Designing a minibinder for an IrrE N-terminal-like domain

Tryptophans and arginines lie side by side at this site on the target, an IrrE N-terminal-like domain-containing protein from Actinomycetes. A binder must therefore accommodate broad aromatic surfaces next to charged groups that are costly to take out of water. The structures here are modeled, so every effect on binding is a prediction rather than a measurement.

Target sequence: MRAKKAKTPGTTKTSSAKRFTHGHPYASTMWHPWRALREASEIELIWAENLPDGVLGATNGKQIWLSSKQFQTERRCTLTHELVHIELGHDGCQPVAVEKQVCVEAARRLITIDQLRTWLPWALSMEELAECLWVDEDTLKARLENLTAEELQELSTVLSD

Starting binder, 92 residues: MRYEFFEALKNMSLEELIEEIRKQAKKLGVSEETVNNVLEELKSRFSEEDLQKVLRGLLRQQPGFFKFYFSKMPPERREYISEDIIEEAEFQ

Computed backbone of the complex, before any changes:
Amino acid sequence: MRAKKAKTPGTTKTSSAKRFTHGHPYASTMWHPWRALREASEIELIWAENLPDGVLGATNGKQIWLSSKQFQTERRCTLTHELVHIELGHDGCQPVAVEKQVCVEAARRLITIDQLRTWLPWALSMEELAECLWVDEDTLKARLENLTAEELQELSTVLSD
Amino acid sequence: MRYEFFEALKNMSLEELIEEIRKQAKKLGVSEETVNNVLEELKSRFSEEDLQKVLRGLLRQQPGFFKFYFSKMPPERREYISEDIIEEAEFQ
């Protein structure tokens, strides 16, 4: 019945994000988790009030249980996490290291490098940056702690100026 | 608690939702002119039904995000946010 979150097999294929953004990092080419769920009509969403303590979401590969006791920003992040599990073919419990990789991949989907380039100069704090990016702070931290060398290069011009 | 307020939002008319938006904006220091400009933008992009979904979704956000949406986001970012709010409403 209850399923654990799933595994990432290696997520370093950067960047289709530049290809998809067409010069507008927040344009209509941005990924939408709720739209992705709607387009994946074979996946059933189940709102849950009784998940075990500390569990925000779960999947068995066909159904997603999502805690009804979290803010919309958190729901976006949790939904993306479960969708990544399903995309990777996970249908049961995964080790902690795999869960961390899924978290990083979800963060990469929600936060493109172009969005970081756009909003880093704007934000005065990590909290404000997370708000600008419409993610929770854990997701933002996962993104920033897992920048590739290429992504660090792309950001260096914004940070040095 | 905030859950009871969120349940009440489901039954509010568009006019009631706009008034709640104005109340929250005033509490957070967002000018009436700024709120009106964003509301006119949203009315021009979305149907009345979709606008209700957007406003309910915004009233459920953390206060900092609400303030940022109205006072600092560019229109293209507001559109992205609003579209995803509308998509989530399909699952509520």

Each candidate is made from, and compared with, the best design so far, called the template. All mutations are in the binder.

Arg2Met + Glu88Leu is predicted to impair binding. Glu88, in binder helix 6, forms a salt bridge with target Arg75 and a hydrogen bond to target Gln72. Leucine still lies against target Trp34 and Gln72 but makes neither polar interaction. That loss is the likelier cause, since Arg2 in helix 1 only grazes target Phe71 and methionine finds no steady partner.

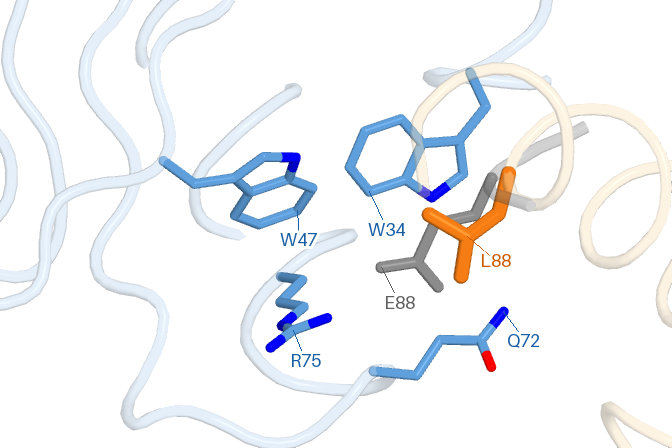
Glu88Leu beside target Trp34, Gln72 and Arg75, with the old side chain gray, the new one orange and target residues blue. Each close-up shows one of several predicted models, with close polar atoms joined by dashes; the text goes by what most predictions agree on, which may be fewer bonds.

Glu83Leu leaves predicted binding about the same. This helix 6 position trades a salt bridge with target Arg35 for packing against target His32, apparently an even exchange. The starting design remains the template.

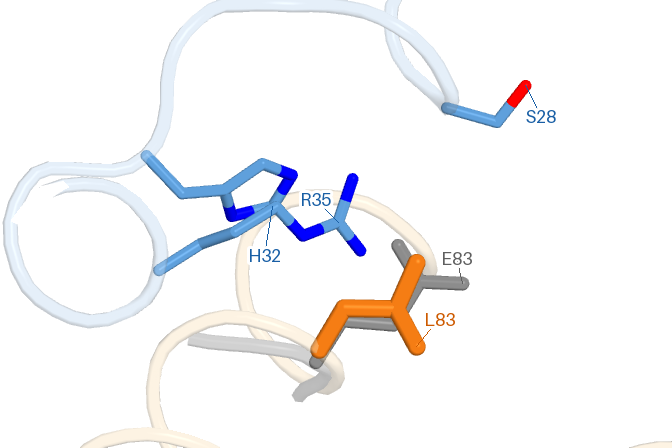
Glu83Leu with target His32 and Arg35.

The Arg77Gln candidate is predicted to bind more tightly and becomes the template. Arginine, in helix 6, hydrogen-bonds to the target backbone at Cys132 and Leu133. The shorter, neutral glutamine keeps the Cys132 bond and adds both packing and hydrogen bonds with target Tyr26 and Trp119. Binder Tyr80 also gains contact with Tyr26. An amide seems well matched to this mix of rings and polar atoms.

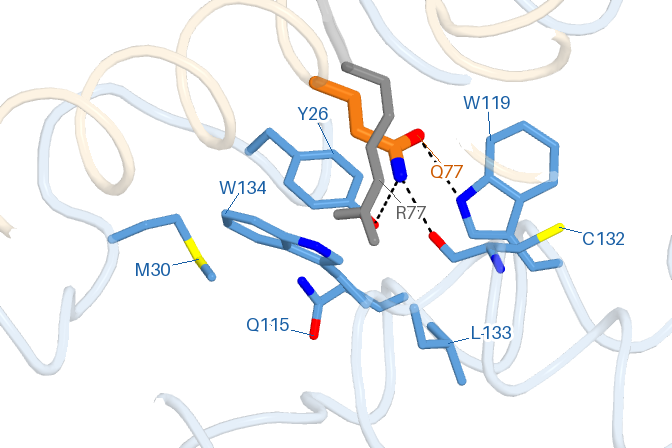
Arg77Gln with target Tyr26, Trp119, Cys132 and Leu133.

With Phe91Ile, the binder is predicted to bind more weakly. Phe91, at the end of helix 6, nestles among target Trp34, Leu37, Arg38 and Leu45, while its backbone hydrogen-bonds to target Trp47. Isoleucine retains only Trp34 and Leu37, suggesting that hydrophobicity without the ring's reach is insufficient.

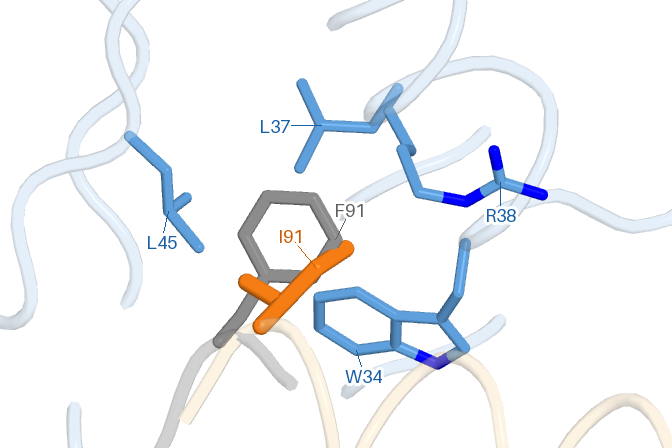
Phe91Ile among target Trp34, Leu37, Arg38 and Leu45.

Glu87Arg + Glu88Lys is predicted to impair binding severely. In the template, Glu87 pairs with target Arg35 and Arg38, and Glu88 with target Arg75. Both replacements still touch target Trp34, but they put positive charge beside those same arginines. Turning attraction into repulsion probably explains the loss, though neither mutation's share is isolated.

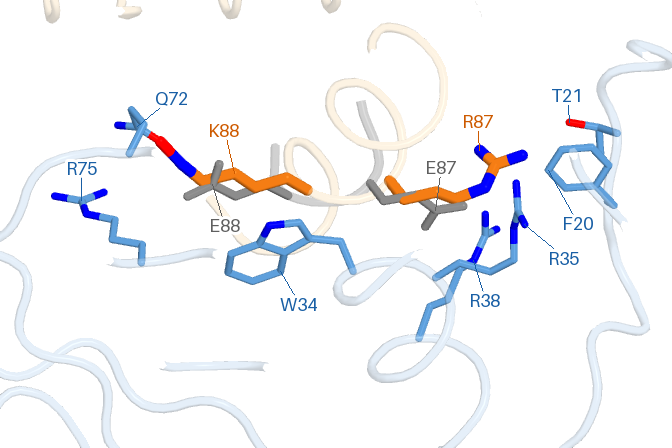
Glu87Arg + Glu88Lys with target Trp34, Arg35, Arg38 and Arg75.

Predicted binding is essentially unchanged by Glu76Leu + Asp84Asn, which is not kept. Either side chain at binder position 76 rests on target His24. Further along helix 6, asparagine replaces the Asp84 salt bridge to target Arg76 with a hydrogen bond, so a full charge appears dispensable there.

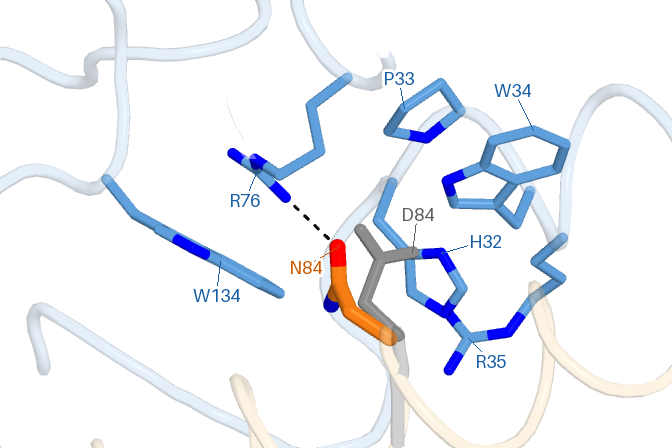
Asp84Asn with target His32, Arg76 and Trp134.

The Phe65Trp + Phe91Glu candidate is predicted to bind much more weakly. In helix 5, tryptophan preserves contact with target Trp134 and adds packing and a backbone hydrogen bond at target Glu131. Glu91 loses target Arg38, Leu45 and Trp47 and brings charge into a largely nonpolar pocket. It is the likelier culprit, leaving the effect of Trp65 unresolved.

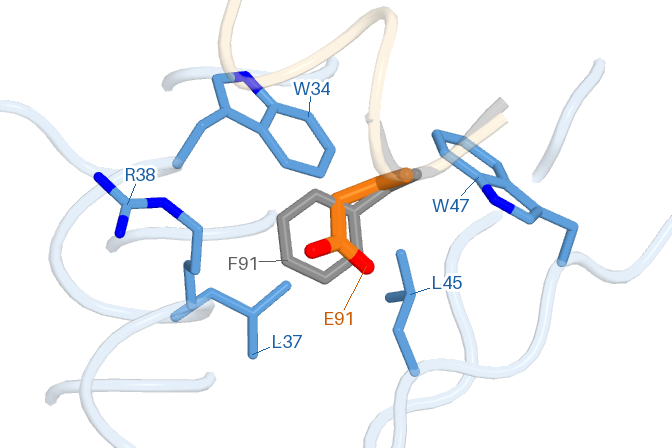
Phe91Glu with target Trp34, Leu37, Arg38, Leu45 and Trp47.

Phe91Asp alone is predicted to impair binding greatly. Of the ring's target partners, only Trp34 remains, and a new salt bridge between binder Glu90 and target Arg38 does not compensate. Short and charged, aspartate seems to suit this pocket even less than isoleucine does.

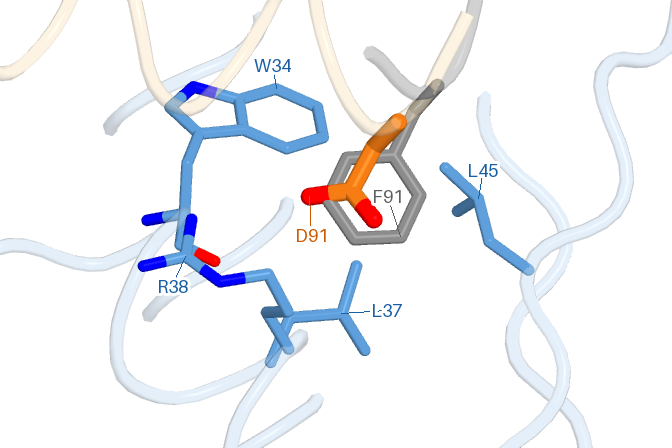
Phe91Asp among target Trp34, Leu37, Arg38 and Leu45.

Gln77Leu gives a candidate predicted to bind more weakly. Leucine still meets target Tyr26 and Trp119, but cannot hydrogen-bond to them or to the target backbone at Cys132. Binder Tyr80 also loses Tyr26. Glutamine's advantage therefore probably depends on its polar tip.

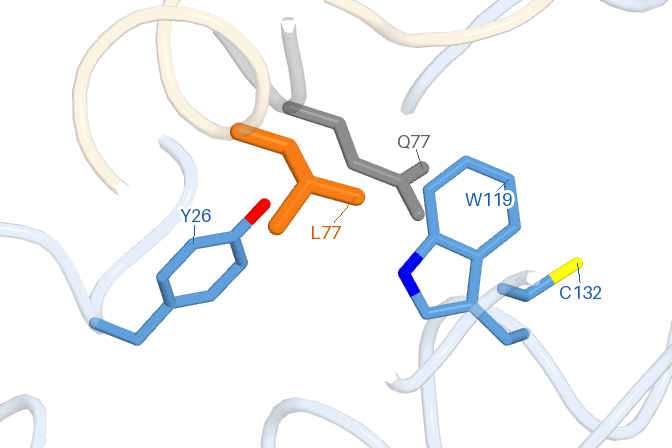
Gln77Leu with target Tyr26, Trp119 and Cys132.

Tyr80Met is predicted to impair binding. From helix 6, tyrosine spans target loop residues Tyr26, Met30 and His32, and hydrogen-bonds to the target's Trp31 backbone and Arg76. Methionine, with neither ring nor hydroxyl, holds only Met30, which plausibly accounts for the loss.

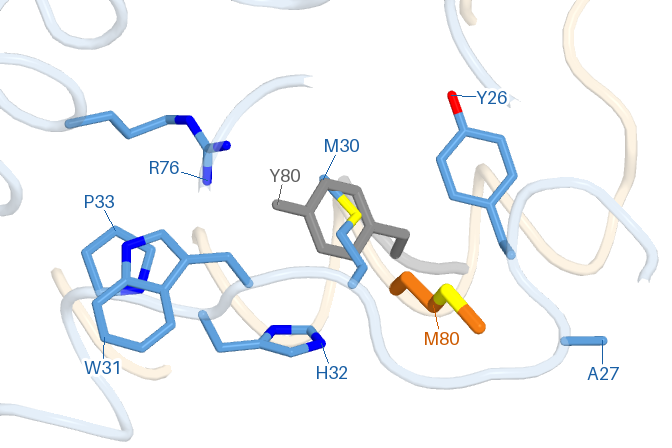
Tyr80Met with target Tyr26, Met30, Trp31, His32 and Arg76.

Phe68His is predicted to improve binding and joins Arg77Gln in the template. In helix 5, phenylalanine lies against target Trp119, Trp122 and Cys132. Histidine keeps Cys132 but exchanges the tryptophans for target Glu128 and Glu131, hydrogen-bonding to the latter. Binder Lys72 gains a salt bridge to Glu128 and, with binder Met73, now touches Trp119. A polar ring may fit this acidic edge better.

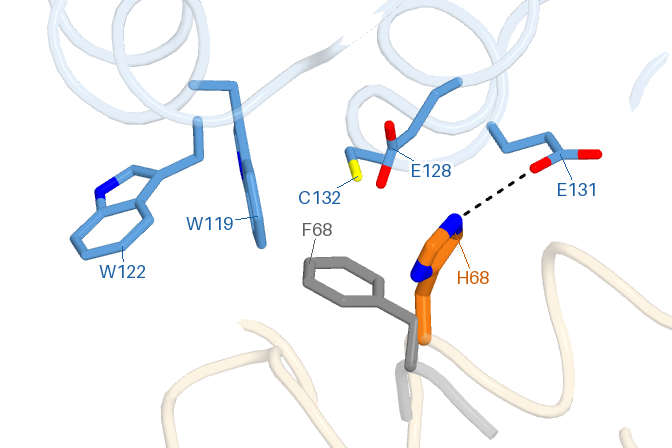
Phe68His with target Trp119, Trp122, Glu128, Glu131 and Cys132.

Ile81Leu + Asp84Arg makes little difference to predicted binding, and the template stands. Leucine maintains isoleucine's contact with target Trp134. Arginine gives up the target's Pro33, Trp34 and Arg76 for its Met30 and Trp134. The binder also shifts, bringing helix 1 against target Ser68 and Phe71, which may offset the lost salt bridge.

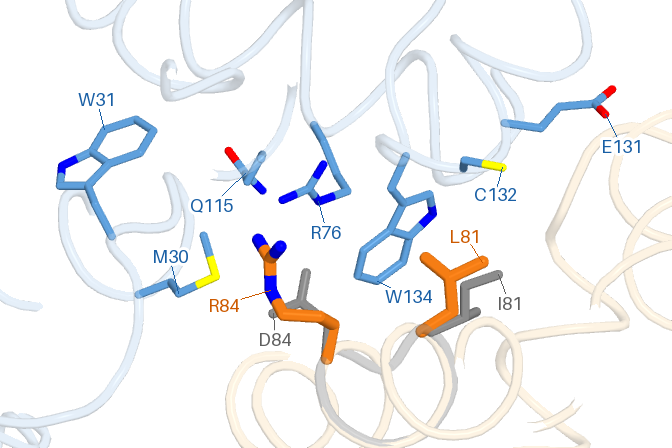
Ile81Leu + Asp84Arg with target Met30, Arg76 and Trp134, the old binder overlaid on the new pose.

Gln62Met + Glu83Val is predicted to bind about as well as the template and is set aside. Binder loop position 62 touches target Phe71 either way. Valine, like leucine earlier, swaps the salt bridge with target Arg35 for contact with target His32, again suggesting a tolerant position.

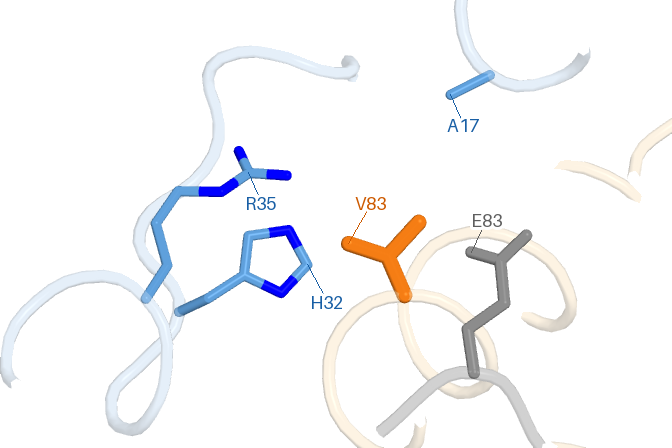
Glu83Val with target His32 and Arg35.

With Gln62Ser + Phe65His, the candidate is predicted to bind more tightly, and both mutations enter the template. Serine retains the contact with target Phe71. Where Phe65 touches only target Trp134, histidine also reaches target Thr73 and Glu131 and hydrogen-bonds to the target backbone at Ala130 and Val135. Its ring nitrogens offer a plausible explanation, although serine may contribute too.

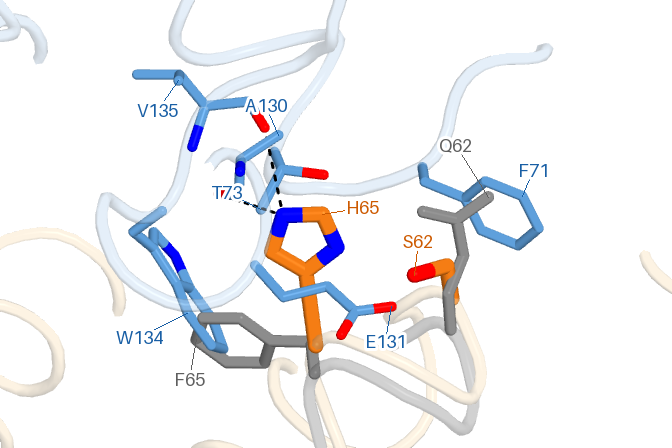
Gln62Ser + Phe65His with target Phe71, Thr73, Ala130, Trp134 and Val135.

Tyr80Glu + Ile85Phe has no clear effect on predicted binding and is not carried forward. Glutamate loses most of tyrosine's partners but hydrogen-bonds to target Ser28 and the target backbone at Thr29 and Met30. Phenylalanine keeps isoleucine's contact with target Gln72 and adds target Trp134. Either gain could explain why losing tyrosine is tolerated here, unlike in Tyr80Met.

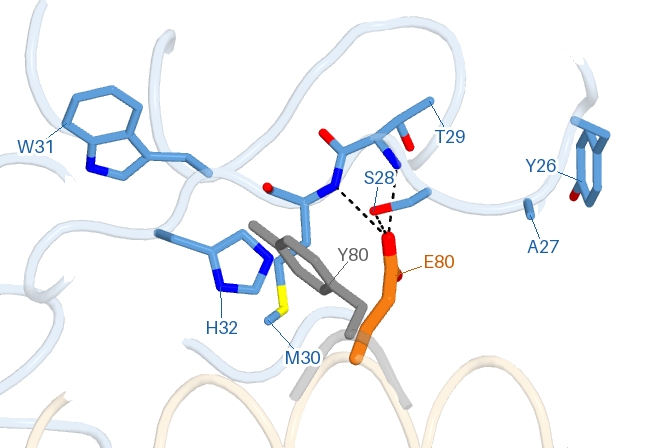
Tyr80Glu with target Tyr26, Ser28, Thr29, Met30 and His32.

Predicted binding holds steady with Arg2Gln + Phe91Tyr, so the template stays. Neither residue at binder position 2 engages the target consistently. Tyrosine preserves the contacts with target Trp34, Leu37, Leu45 and Trp47 and hydrogen-bonds to the backbone of target Arg38, supporting a preference for an aromatic ring.

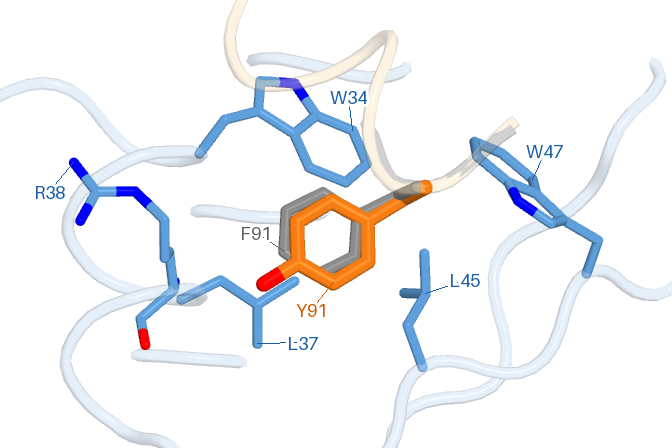
Phe91Tyr with target Trp34, Leu37, Arg38, Leu45 and Trp47.

The best design overall carries Gln62Ser + Phe65His + Phe68His + Arg77Gln. It is predicted to bind much more tightly than the start, and its interface is modeled with confidence.

Final binder: MRYEFFEALKNMSLEELIEEIRKQAKKLGVSEETVNNVLEELKSRFSEEDLQKVLRGLLRQSPGHFKHYFSKMPPEQREYISEDIIEEAEFQ

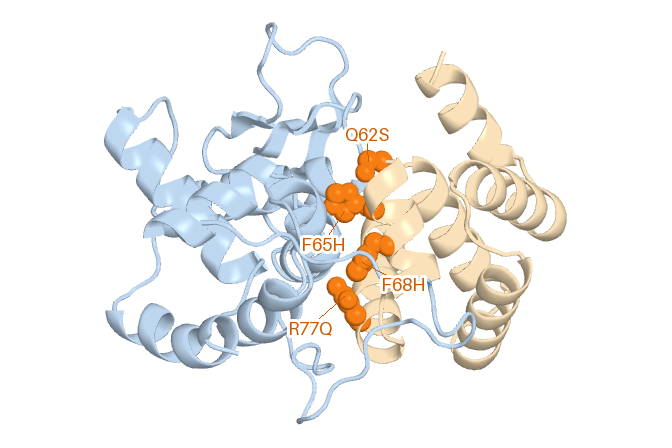
The final complex, with the target pale blue, the binder pale orange and side chains that differ from the start as orange spheres.

For this target, the predictions favor phenylalanine or tyrosine at binder position 91, filling the pocket beside target Trp34, and glutamates at 87 and 88, facing target Arg35, Arg38 and Arg75. Elsewhere on the binder they favor side chains that both pack and hydrogen-bond: glutamine at 77, tyrosine at 80, histidine at 68, and histidine at 65, tested only alongside Ser62. Glutamate at 80 is tolerated in company with Phe85, and positions 83 and 84 appear permissive despite their salt bridges. The predictions argue against smaller aliphatic or acidic residues at 91, positive charge across 87 and 88, and nonpolar replacements that erase the polar contacts at 77, 80 and probably 88.